User: A histidine sits among aromatic side chains on a helical face of the target, a TipAS antibiotic-recognition domain-containing protein. How do mutations in a nanobody fare against this surface?

Target: MKPILSRPQLNYTKAKTKFEDRAKVLEKKIEETQKLQEITEEVMEGLVLETGFHDAYVALTQAENELIEWSRVTMKHEKEYKDNKEAIDNFYSNVNASPELRAQLINLAMKVR

Starting nanobody: QVQLVESGGGLVQAGGSLRLACIASGRIPSEFARAWFRQAPGKEREFVAAISGSGASTYYGESVKGRFTISRDNAKNTVYLQMNRLKPEDTAVYFCAAGGSYRSGPSNPRNYYFWGQGTQVTVSS

Predicted structure:
């Protein structure tokens, strides 16, 4: 039996799966298009939009932001947070400092209950 | 699964040179434009250079123009940043990025869907 996910955790998981699917569709569409024409910046922008890759990326970004914020709020009620308040607050305050830090926070958020 | 991996960072004296590499793997289309951004402690992320998917167009931030050169090897799915005549103010974490288009400007981070972890460049005086 899989663990029960919170709504933000479930929404993130669904958005991530959709994004991975749209990335595969985009890759295939690029391969098909290259047989017919040069992939210019204008052509690539069109492929990114028409395959739904851009929309999936935006949706994933929004789901990530909501997951991180939910975890921040949920974490404040935990004993671990109360024991490590300054360190944890600093971790969340720097979420946009690097892609690596953001990924670490998403992993942490998926473990929160 | 999407990965951009930077390498080539390190410590160098002012006036020296470094060459950064960014290897793409996974679901990153090789035809995506690539860029370098950098971020110094306490500062906002700054555009450094960008190169089109074909390699035909390159763009540079004003502070690095004439000193840095971006290039790509699509057979290896790799982008390079040659940094010459380095200055202490070039000290930063350098991030590689990839995106499908930069029609809204190559310096706009919103154009880039994938980002690497960054590599530290430190230029001592």
């Amino acid at each position: 039996m899989k663990p029960i996910l919170s709504r933000p955790q479930l929404n993130y998981t669904k958005a991530k799966t959709k994004f991975e699917d749209r990335a595969k569709v985009l890759e295939k569409k690029i391969e098909e298009t290259q047989k017919l024409q040069e992939i210019t910046e204008e052509v690539m922008e069109g492929l990114v939009l028409e395959t739904g890759f851009h929309d999936a990326y935006v949706a994933l970004t929004q789901a990530e932001n909501e997951l991180i914020e939910w975890s921040r709020v949920t974490m404040k009620h935990e004993k671990e947070y109360k024991d490590n308040k300054e360190a944890i607050d600093n971790f969340y305050s720097n979420v946009n400092a690097s892609p690596e830090l953001r990924a670490q926070l998403i992993n942490l958020a998926m473990k929160v209950r | 699964q999407v990965q951009l991996v930077e390498s080539g960072g390190g410590l160098v004296q002012a006036g020296g040179s470094l060459r950064l590499a960014c290897i793409a793997s996974g679901r990153i289309p090789s035809e995506f434009a690539r860029a370098w951004f950098r971020q110094a402690p306490g500062k906002e992320r700054e555009f450094v250079a960008a190169i089109s998917g074909s390699g035909a167009s390159t763009y540079y931030g004003e502070s690095v123009k004439g000193r840095f050169t971006i290039s790509r090897d699509n057979a290896k799915n790799t982008v390079y940043l040659q940094m010459n005549r380095l200055k202490p103010e070039d000290t930063a974490v350098y991030f590689c990025a990839a995106g499908g288009s930069y029609r809204s400007g190559p310096s706009n981070p919103r154009n880039y869907y994938f980002w690497g972890q960054g590599t530290q460049v430190t230029v001592s005086s």

Advisor: Every structure and binding effect here is computed, not measured. Numbering runs sequentially along each chain, without an antibody scheme. The nanobody starts with CDR1 near target Ile30 and Met44, CDR3 against target Phe53, His54 and Tyr57, and its framework on target Pro99. Each variant is compared with the parent sequence, the best design so far.

User: What do p.Glu31His, p.Ser54Thr and p.Ser101Phe do together?

Advisor: In CDR1, Glu31 packs against target Ile30, Ile39 and Met44 and hydrogen-bonds to Gln34. Ser54 in CDR2 has no steady contact, and Ser101 in CDR3 touches target Glu45. Predicted affinity rises sharply, and this becomes the parent sequence. His31 retains Ile39, Thr54 grazes the target, Phe101 has no lasting partner, and binder Ser30 gains hydrogen bonds to target Glu27. Removing a negative charge near an acidic surface may help, but no mutation is isolated.

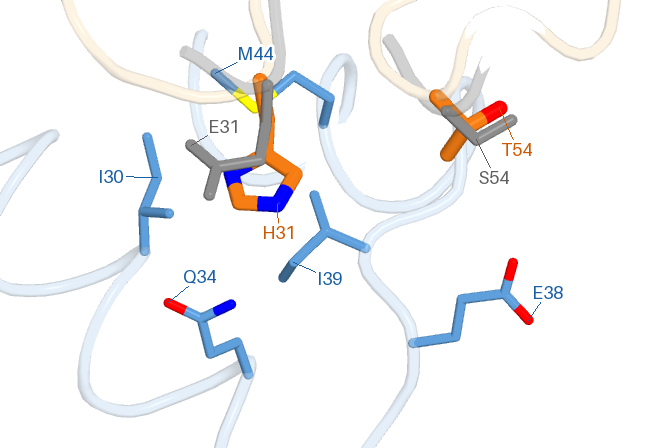
Mutations p.Glu31His and p.Ser54Thr near target Ile30, Gln34, Glu38, Ile39 and Met44, with old side chains gray, new ones orange and target residues blue. Only one of the repeated predictions is pictured each time, with dashes for its possible hydrogen bonds; the text goes by what most predictions agree on, which may be fewer bonds.

User: And p.Tyr112Val in CDR3?

Advisor: Tyr112 hydrogen-bonds through its backbone to target Tyr57. The variant is a better predicted binder and is carried forward. Valine keeps that bond, and binder Pro29 picks up target Ala23, though the contacts do not clearly explain the gain.

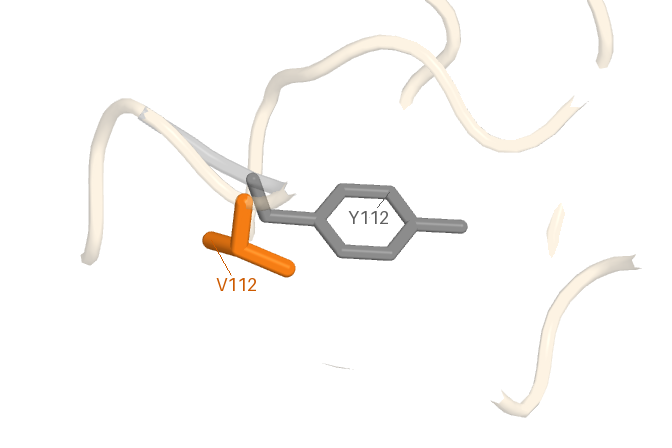
Mutation p.Tyr112Val, with no target residue close enough to draw.

User: What about p.Ser30Arg, p.His31Tyr and p.Thr54Arg?

Advisor: Ser30 bonds to target Glu27, and Thr54 brushes target Glu38 and Ile39. In this parent, His31 contacts target Ile30, Gln34, Ile39 and Met44. Predicted binding is greatly reduced. Arg54 reaches Glu38, but Arg30 keeps only the backbone bond to Glu27, and Tyr31 loses Met44. The larger side chains may unsettle the fit.

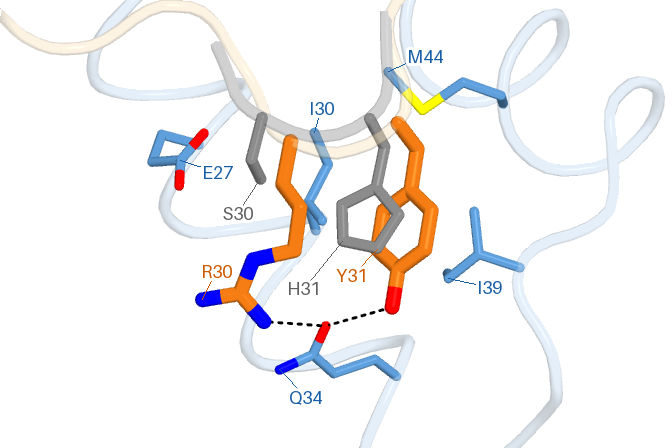
Mutations p.His31Tyr and p.Ser30Arg near target Glu27, Ile30, Gln34, Ile39 and Met44.

User: How do p.Ser52Ile, p.Tyr102Val and p.Phe114Ile fare?

Advisor: Ser52 in CDR2 touches target Glu41. In CDR3, Tyr102 lies against target Glu41 and Glu45, hydrogen-bonding to the latter, while Phe114 meets target Phe19 and Phe53. The variant scores far below the parent sequence, with no reliable binding geometry. Lost aromatic surface and hydroxyl groups are plausible causes.

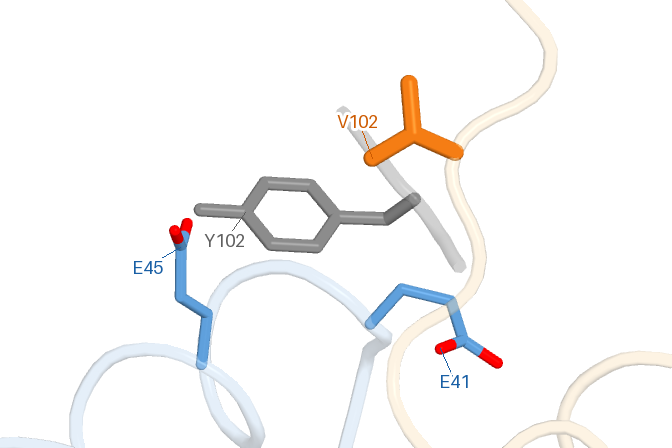
Mutation p.Tyr102Val laid onto the earlier design's pose, near target Glu41 and Glu45.

User: And p.Ser52Arg alone?

Advisor: Ser52 sits against target Glu41. The mutation is predicted to be very damaging. Arginine forms a salt bridge with Glu41, yet binder His31 loses target Ile30 and binder Tyr102 loses its packing on target Glu45. The position probably has too little room, so complementary charge is not enough.

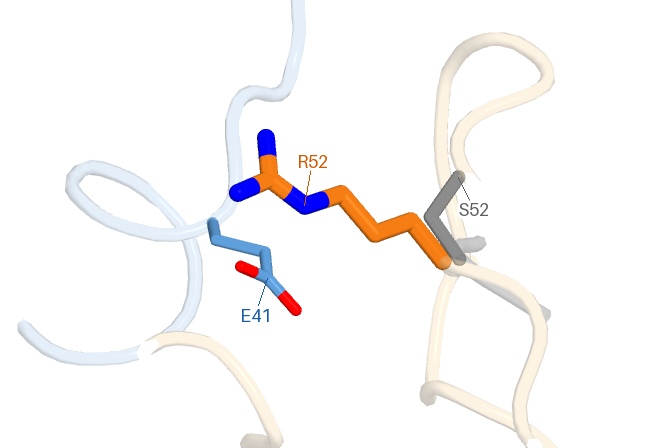
Mutation p.Ser52Arg beside target Glu41.

User: What follows from p.Phe32Trp, p.Gly53Lys and p.Thr54Trp?

Advisor: Phe32 in CDR1 nestles among target Leu26, Met44, Val48 and Phe53. The backbone of Gly53 bonds to target Glu41, and Thr54 skims target Glu38 and Ile39. Predicted affinity falls steeply, and the nanobody's placement becomes uncertain. Every replacement is larger, which suggests crowding.

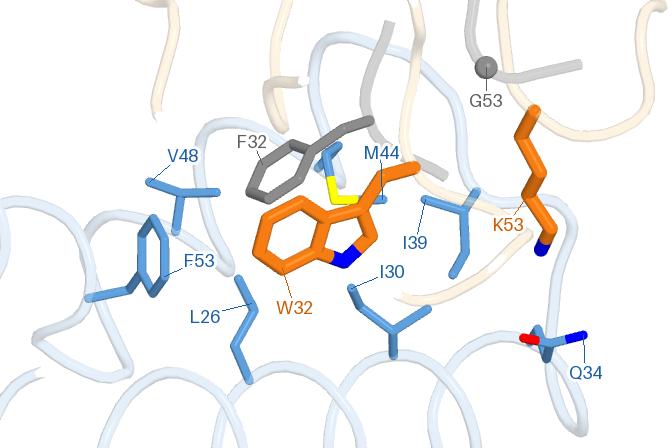
Mutations p.Phe32Trp and p.Gly53Lys near target Leu26, Ile30, Gln34, Ile39, Met44, Val48 and Phe53.

User: What about p.Pro29Ala, p.Ser30Val and p.Tyr113Ser?

Advisor: Pro29 rests on target Ala23 and Leu26, and Ser30 bonds to target Glu27. Tyr113 in CDR3 lies against target Val48, Phe53, His54 and Tyr57, hydrogen-bonding to His54. This is a much poorer predicted binder, without a dependable model of the complex. Serine cannot cover that largely aromatic patch, though the CDR1 mutations may also contribute.

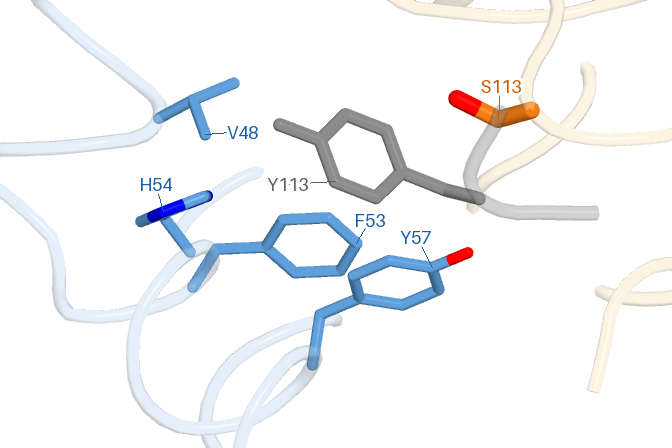
Mutation p.Tyr113Ser near target Val48, Phe53, His54 and Tyr57.

User: What does p.His31Asn do?

Advisor: His31 packs against target Ile30, Ile39 and Met44 and bonds to Gln34. Predicted binding is severely reduced, and no convincing arrangement emerges. Asparagine can still hydrogen-bond, but it may be too short to cover these nonpolar neighbors as histidine or glutamate can.

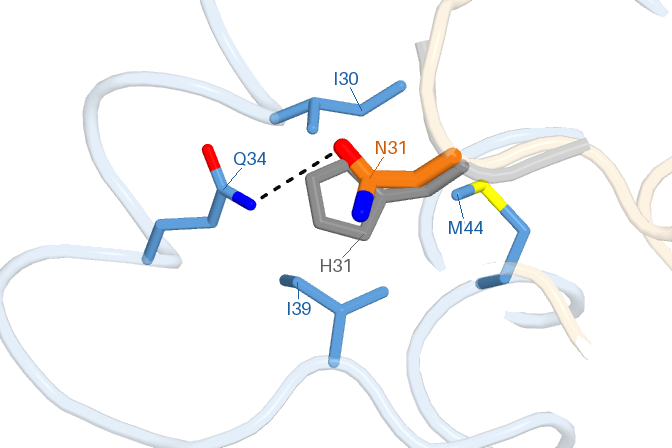
Mutation p.His31Asn near target Ile30, Gln34, Ile39 and Met44.

User: And p.Ile28Leu, p.Ala33Thr and p.Gly53Asn?

Advisor: In CDR1, Ile28 makes no steady contact and Ala33 only grazes target Glu41, to which the Gly53 backbone bonds. The combination is predicted to be advantageous and becomes the parent sequence. Leu28 settles against target Ala23, Leu26, Glu27 and Phe53, while binder Pro29 lets go. Thr33 hydrogen-bonds to Glu41, and Asn53 packs against it while bonding to the backbone of target Ile39. Nonpolar packing and compact polar partners could both contribute.

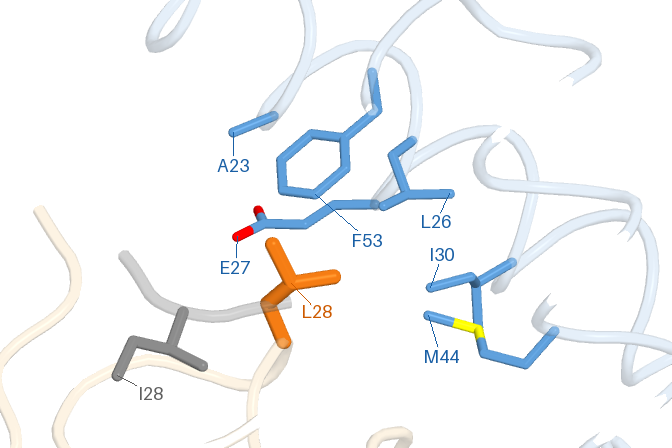
Mutation p.Ile28Leu near target Ala23, Leu26, Glu27, Ile30, Met44 and Phe53.

User: How about p.Val112Thr, p.Tyr113Val and p.Phe114Gln?

Advisor: The Val112 backbone bonds to target Tyr57, Tyr113 contacts target Phe53, His54 and Tyr57, and Phe114 meets target Phe19 and Phe53. Predicted affinity drops heavily, leaving no trustworthy placement. Removing neighboring rings probably deprives the target's aromatic patch of its partners.

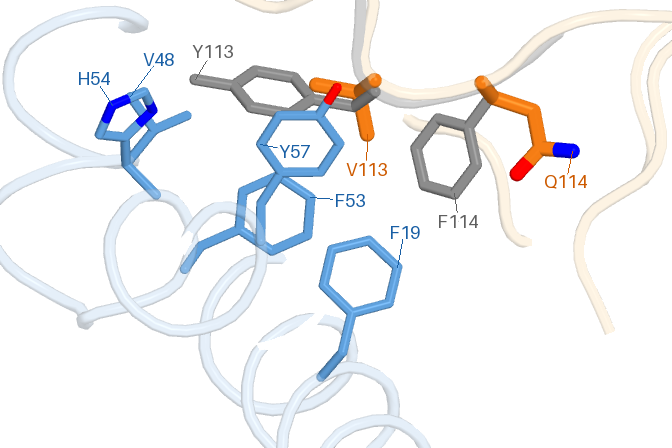
Mutations p.Tyr113Val and p.Phe114Gln laid onto the earlier design's pose, near target Phe19, Val48, Phe53, His54 and Tyr57.

User: And p.Ser52Pro, p.Val112Tyr and p.Tyr113Leu?

Advisor: Ser52 touches target Glu41, Val112 bonds to target Tyr57, and Tyr113 packs and bonds at target His54. The variant scores far below the parent sequence, and its binding mode is unresolved. Proline may distort CDR2, leucine lacks the ring and hydroxyl, and Tyr112 undoes an earlier gain. Their effects cannot be separated.

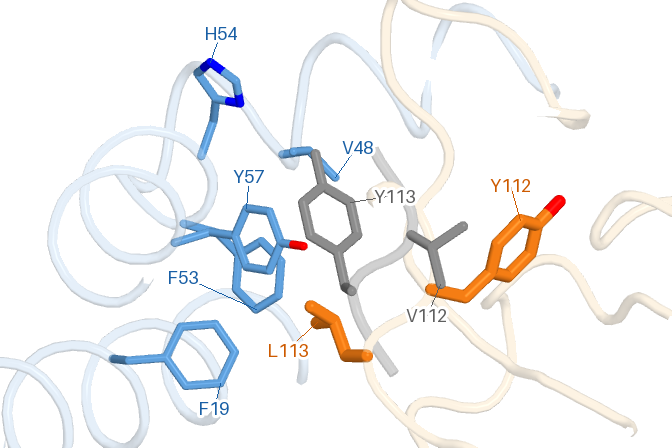
Mutations p.Tyr113Leu and p.Val112Tyr near target Phe19, Val48, Phe53, His54 and Tyr57.

User: What happens with p.Asn53Trp, p.Phe101Tyr and p.Arg110Lys?

Advisor: Asn53 contacts target Ile39 and Glu41. In CDR3, Phe101 brushes target Glu41 and Arg110 brushes target Tyr57. The result is a poorer predicted binder. Tyr101 now packs against target Glu41 and Glu45, and Lys110 has no stable contact. Trp53 keeps the bond to Ile39, but both it and binder Ser52 leave Glu41, perhaps because the large ring displaces CDR2.

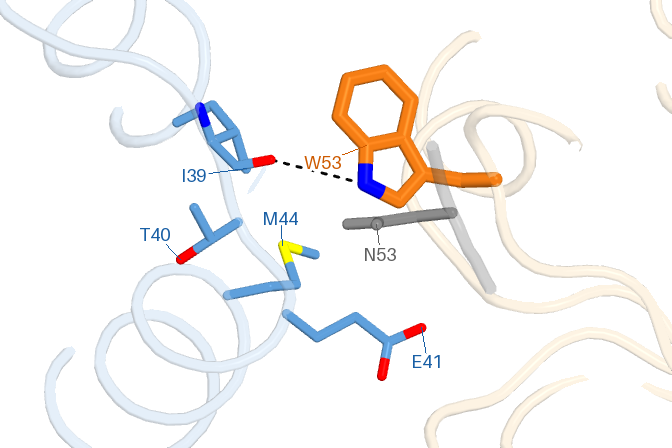
Mutation p.Asn53Trp near target Ile39, Thr40, Glu41 and Met44.

User: And p.Tyr102Arg, p.Val112Ile and p.Phe114Leu?

Advisor: Tyr102 rests on target Glu41, Val112 bonds to target Tyr57, and Phe114 meets target Phe19 and Phe53. Predicted binding is reduced. Arg102 touches target Glu45 instead, and Ile112 retains the backbone bond. Leu114 holds neither phenylalanine, so lost ring packing is a likely contributor.

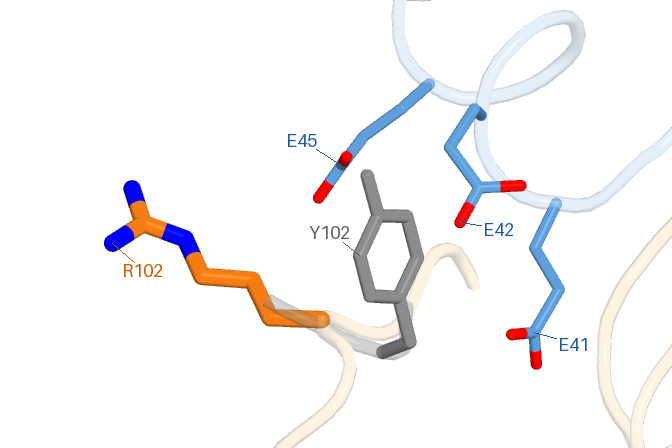
Mutation p.Tyr102Arg near target Glu41, Glu42 and Glu45.

User: What about p.Leu28Ile with p.Asn53Trp and p.Phe101Tyr?

Advisor: Leu28 lies against target Ala23, Leu26, Glu27 and Phe53, Asn53 contacts target Ile39 and Glu41, and Phe101 grazes Glu41. This set is predicted to be highly damaging. Tyr101 again packs on Glu41 and Glu45, but Ile28 disengages, Trp53 only skims the target, and binder Thr33 loses its bond to Glu41. The loss exceeds that of the earlier Trp53 and Tyr101 variant, suggesting that leucine's shape matters, since isoleucine branches closer to the backbone.

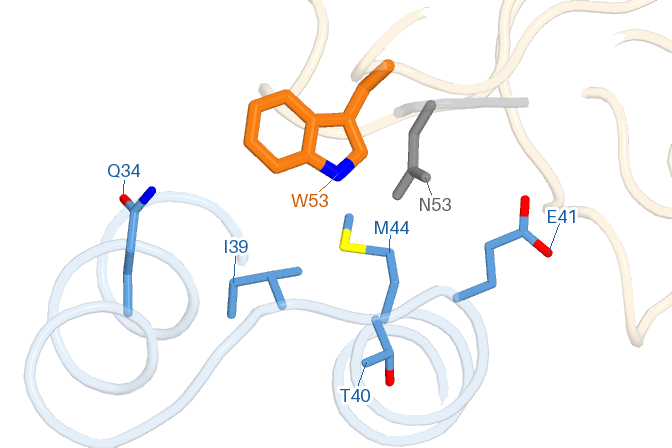
Mutation p.Asn53Trp near target Gln34, Ile39, Thr40, Glu41 and Met44.

User: And p.Gly99Leu in CDR3?

Advisor: Gly99 has no steady target contact. Predicted binding is essentially unchanged, so the parent sequence stays. Leucine finds no partner either. Binder Phe101 gains packing on target Glu45, Leu49 and His54, showing that extra contacts need not raise predicted affinity.

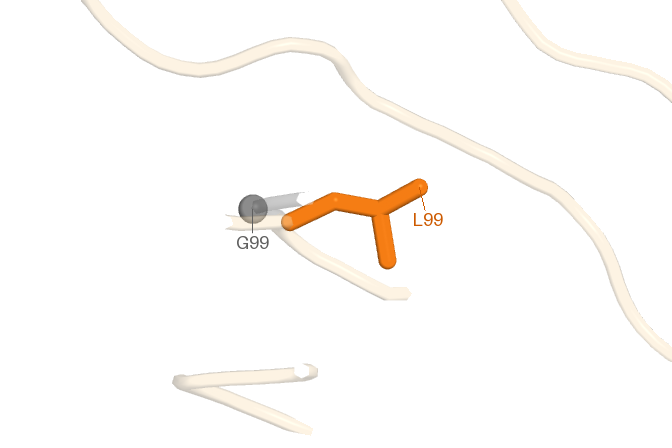
Mutation p.Gly99Leu, with no target residue near enough to show.

User: How do p.Leu28Ser, p.His31Tyr and p.Asn111Arg fare?

Advisor: Leu28 covers the patch around target Leu26 and Phe53, His31 now rests on target Ile30 and Met44, and Asn111 in CDR3 has no regular contact. Predicted affinity falls sharply. Tyr31 adds target Ile39 and a bond to Gln34, and Arg111 brushes target His54, but Ser28 makes only glancing contact. A small polar residue probably leaves leucine's largely nonpolar patch unfilled.

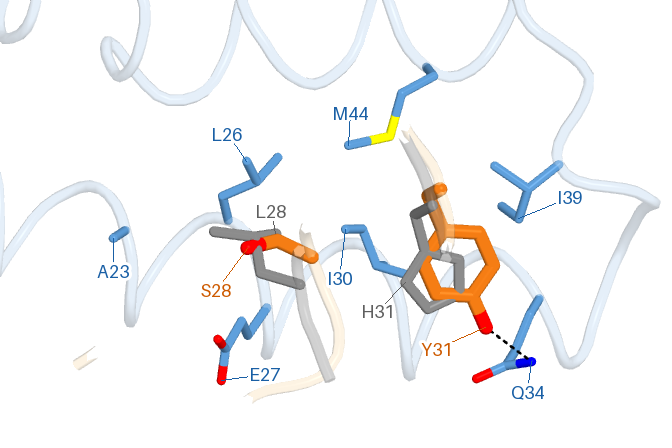
Mutations p.His31Tyr and p.Leu28Ser near target Ala23, Leu26, Glu27, Ile30, Gln34, Ile39 and Met44.

User: And p.Arg110Lys alone?

Advisor: Arg110 lightly touches target Tyr57. The mutation is predicted to be tolerated, but brings no gain and is not kept. Lysine preserves the charge and the faint contact. The earlier loss involving this mutation therefore probably comes from Trp53, Tyr101 or both.

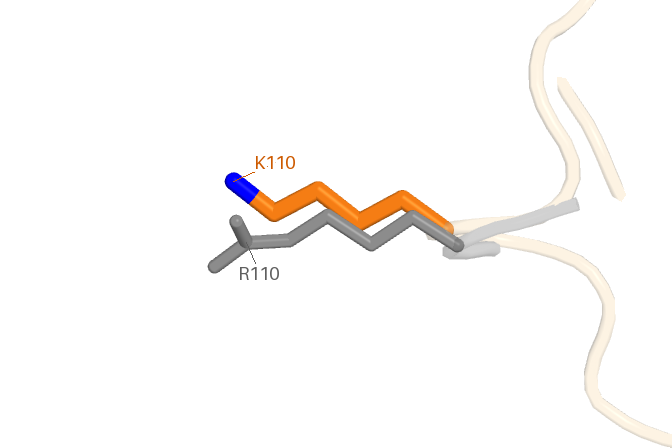
Mutation p.Arg110Lys, with no target residue within drawing distance.

User: What about p.His31Arg, p.Val112Ala and p.Tyr113Phe?

Advisor: His31 touches target Ile30 and Met44, Val112 bonds to target Tyr57, and Tyr113 packs in the aromatic patch, bonding to target His54. The variant scores below the parent sequence. Arg31 trades Met44 for a bond to target Gln34, and Ala112 keeps the backbone bond. Phe113 preserves the packing but cannot hydrogen-bond to His54, which may account for part of the loss.

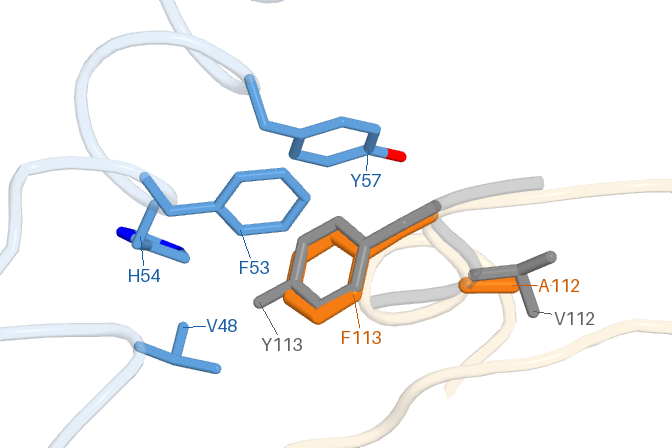
Mutations p.Tyr113Phe and p.Val112Ala near target Val48, Phe53, His54 and Tyr57.

User: And p.Tyr113Met?

Advisor: Tyr113 lies against target Phe53, His54 and Tyr57, with its hydrogen bond to His54. Methionine gives a far poorer predicted binder, with no well-defined complex. This isolates the position, and suggests that a flexible hydrophobic chain cannot replace the flat ring and its hydroxyl.

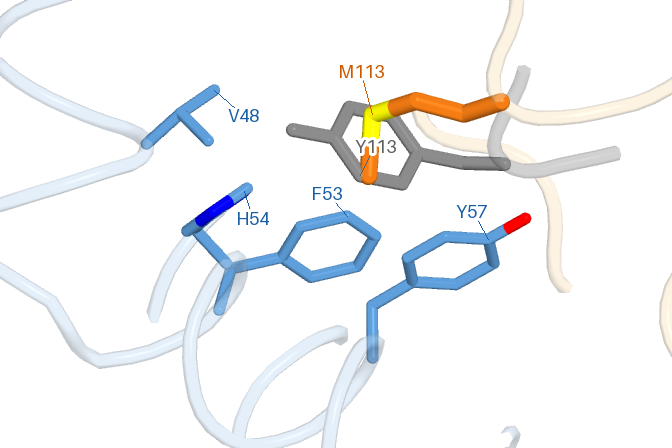
Mutation p.Tyr113Met near target Val48, Phe53, His54 and Tyr57.

User: Which design is best overall?

Advisor: It combines p.Ile28Leu, p.Glu31His, p.Ala33Thr, p.Gly53Asn, p.Ser54Thr, p.Ser101Phe and p.Tyr112Val. It is a much better predicted binder than the starting nanobody, although its modelled interface is only moderately certain.

Final nanobody: QVQLVESGGGLVQAGGSLRLACIASGRLPSHFTRAWFRQAPGKEREFVAAISNTGASTYYGESVKGRFTISRDNAKNTVYLQMNRLKPEDTAVYFCAAGGFYRSGPSNPRNVYFWGQGTQVTVSS

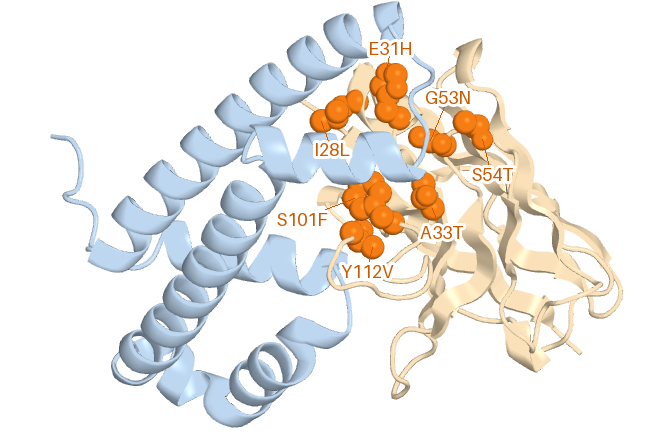
The whole final complex, target pale blue and nanobody pale orange, with side chains that differ from the start as orange spheres.

User: What does this target want from a binder?

Advisor: The predictions favor aromatic rings against target Phe19, Phe53, His54 and Tyr57, supplied by binder Tyr113 and Phe114, with the clearest evidence for Tyr113. Beside them, valine is preferred to tyrosine at binder position 112. The nonpolar stretch from target Leu26 to Met44 and Val48 suits binder Leu28, His31 and Phe32. Around target Glu41, the predictions favor compact polar residues, namely binder Thr33, Ser52 and Asn53, with Tyr102 alongside. Several of these preferences rest on combined mutations. The framework contacts near target Pro99 remain untested.

The predictions argue against removing the CDR3 rings, shrinking binder Leu28 or His31, and crowding CDR2 with large side chains, even one that forms a salt bridge.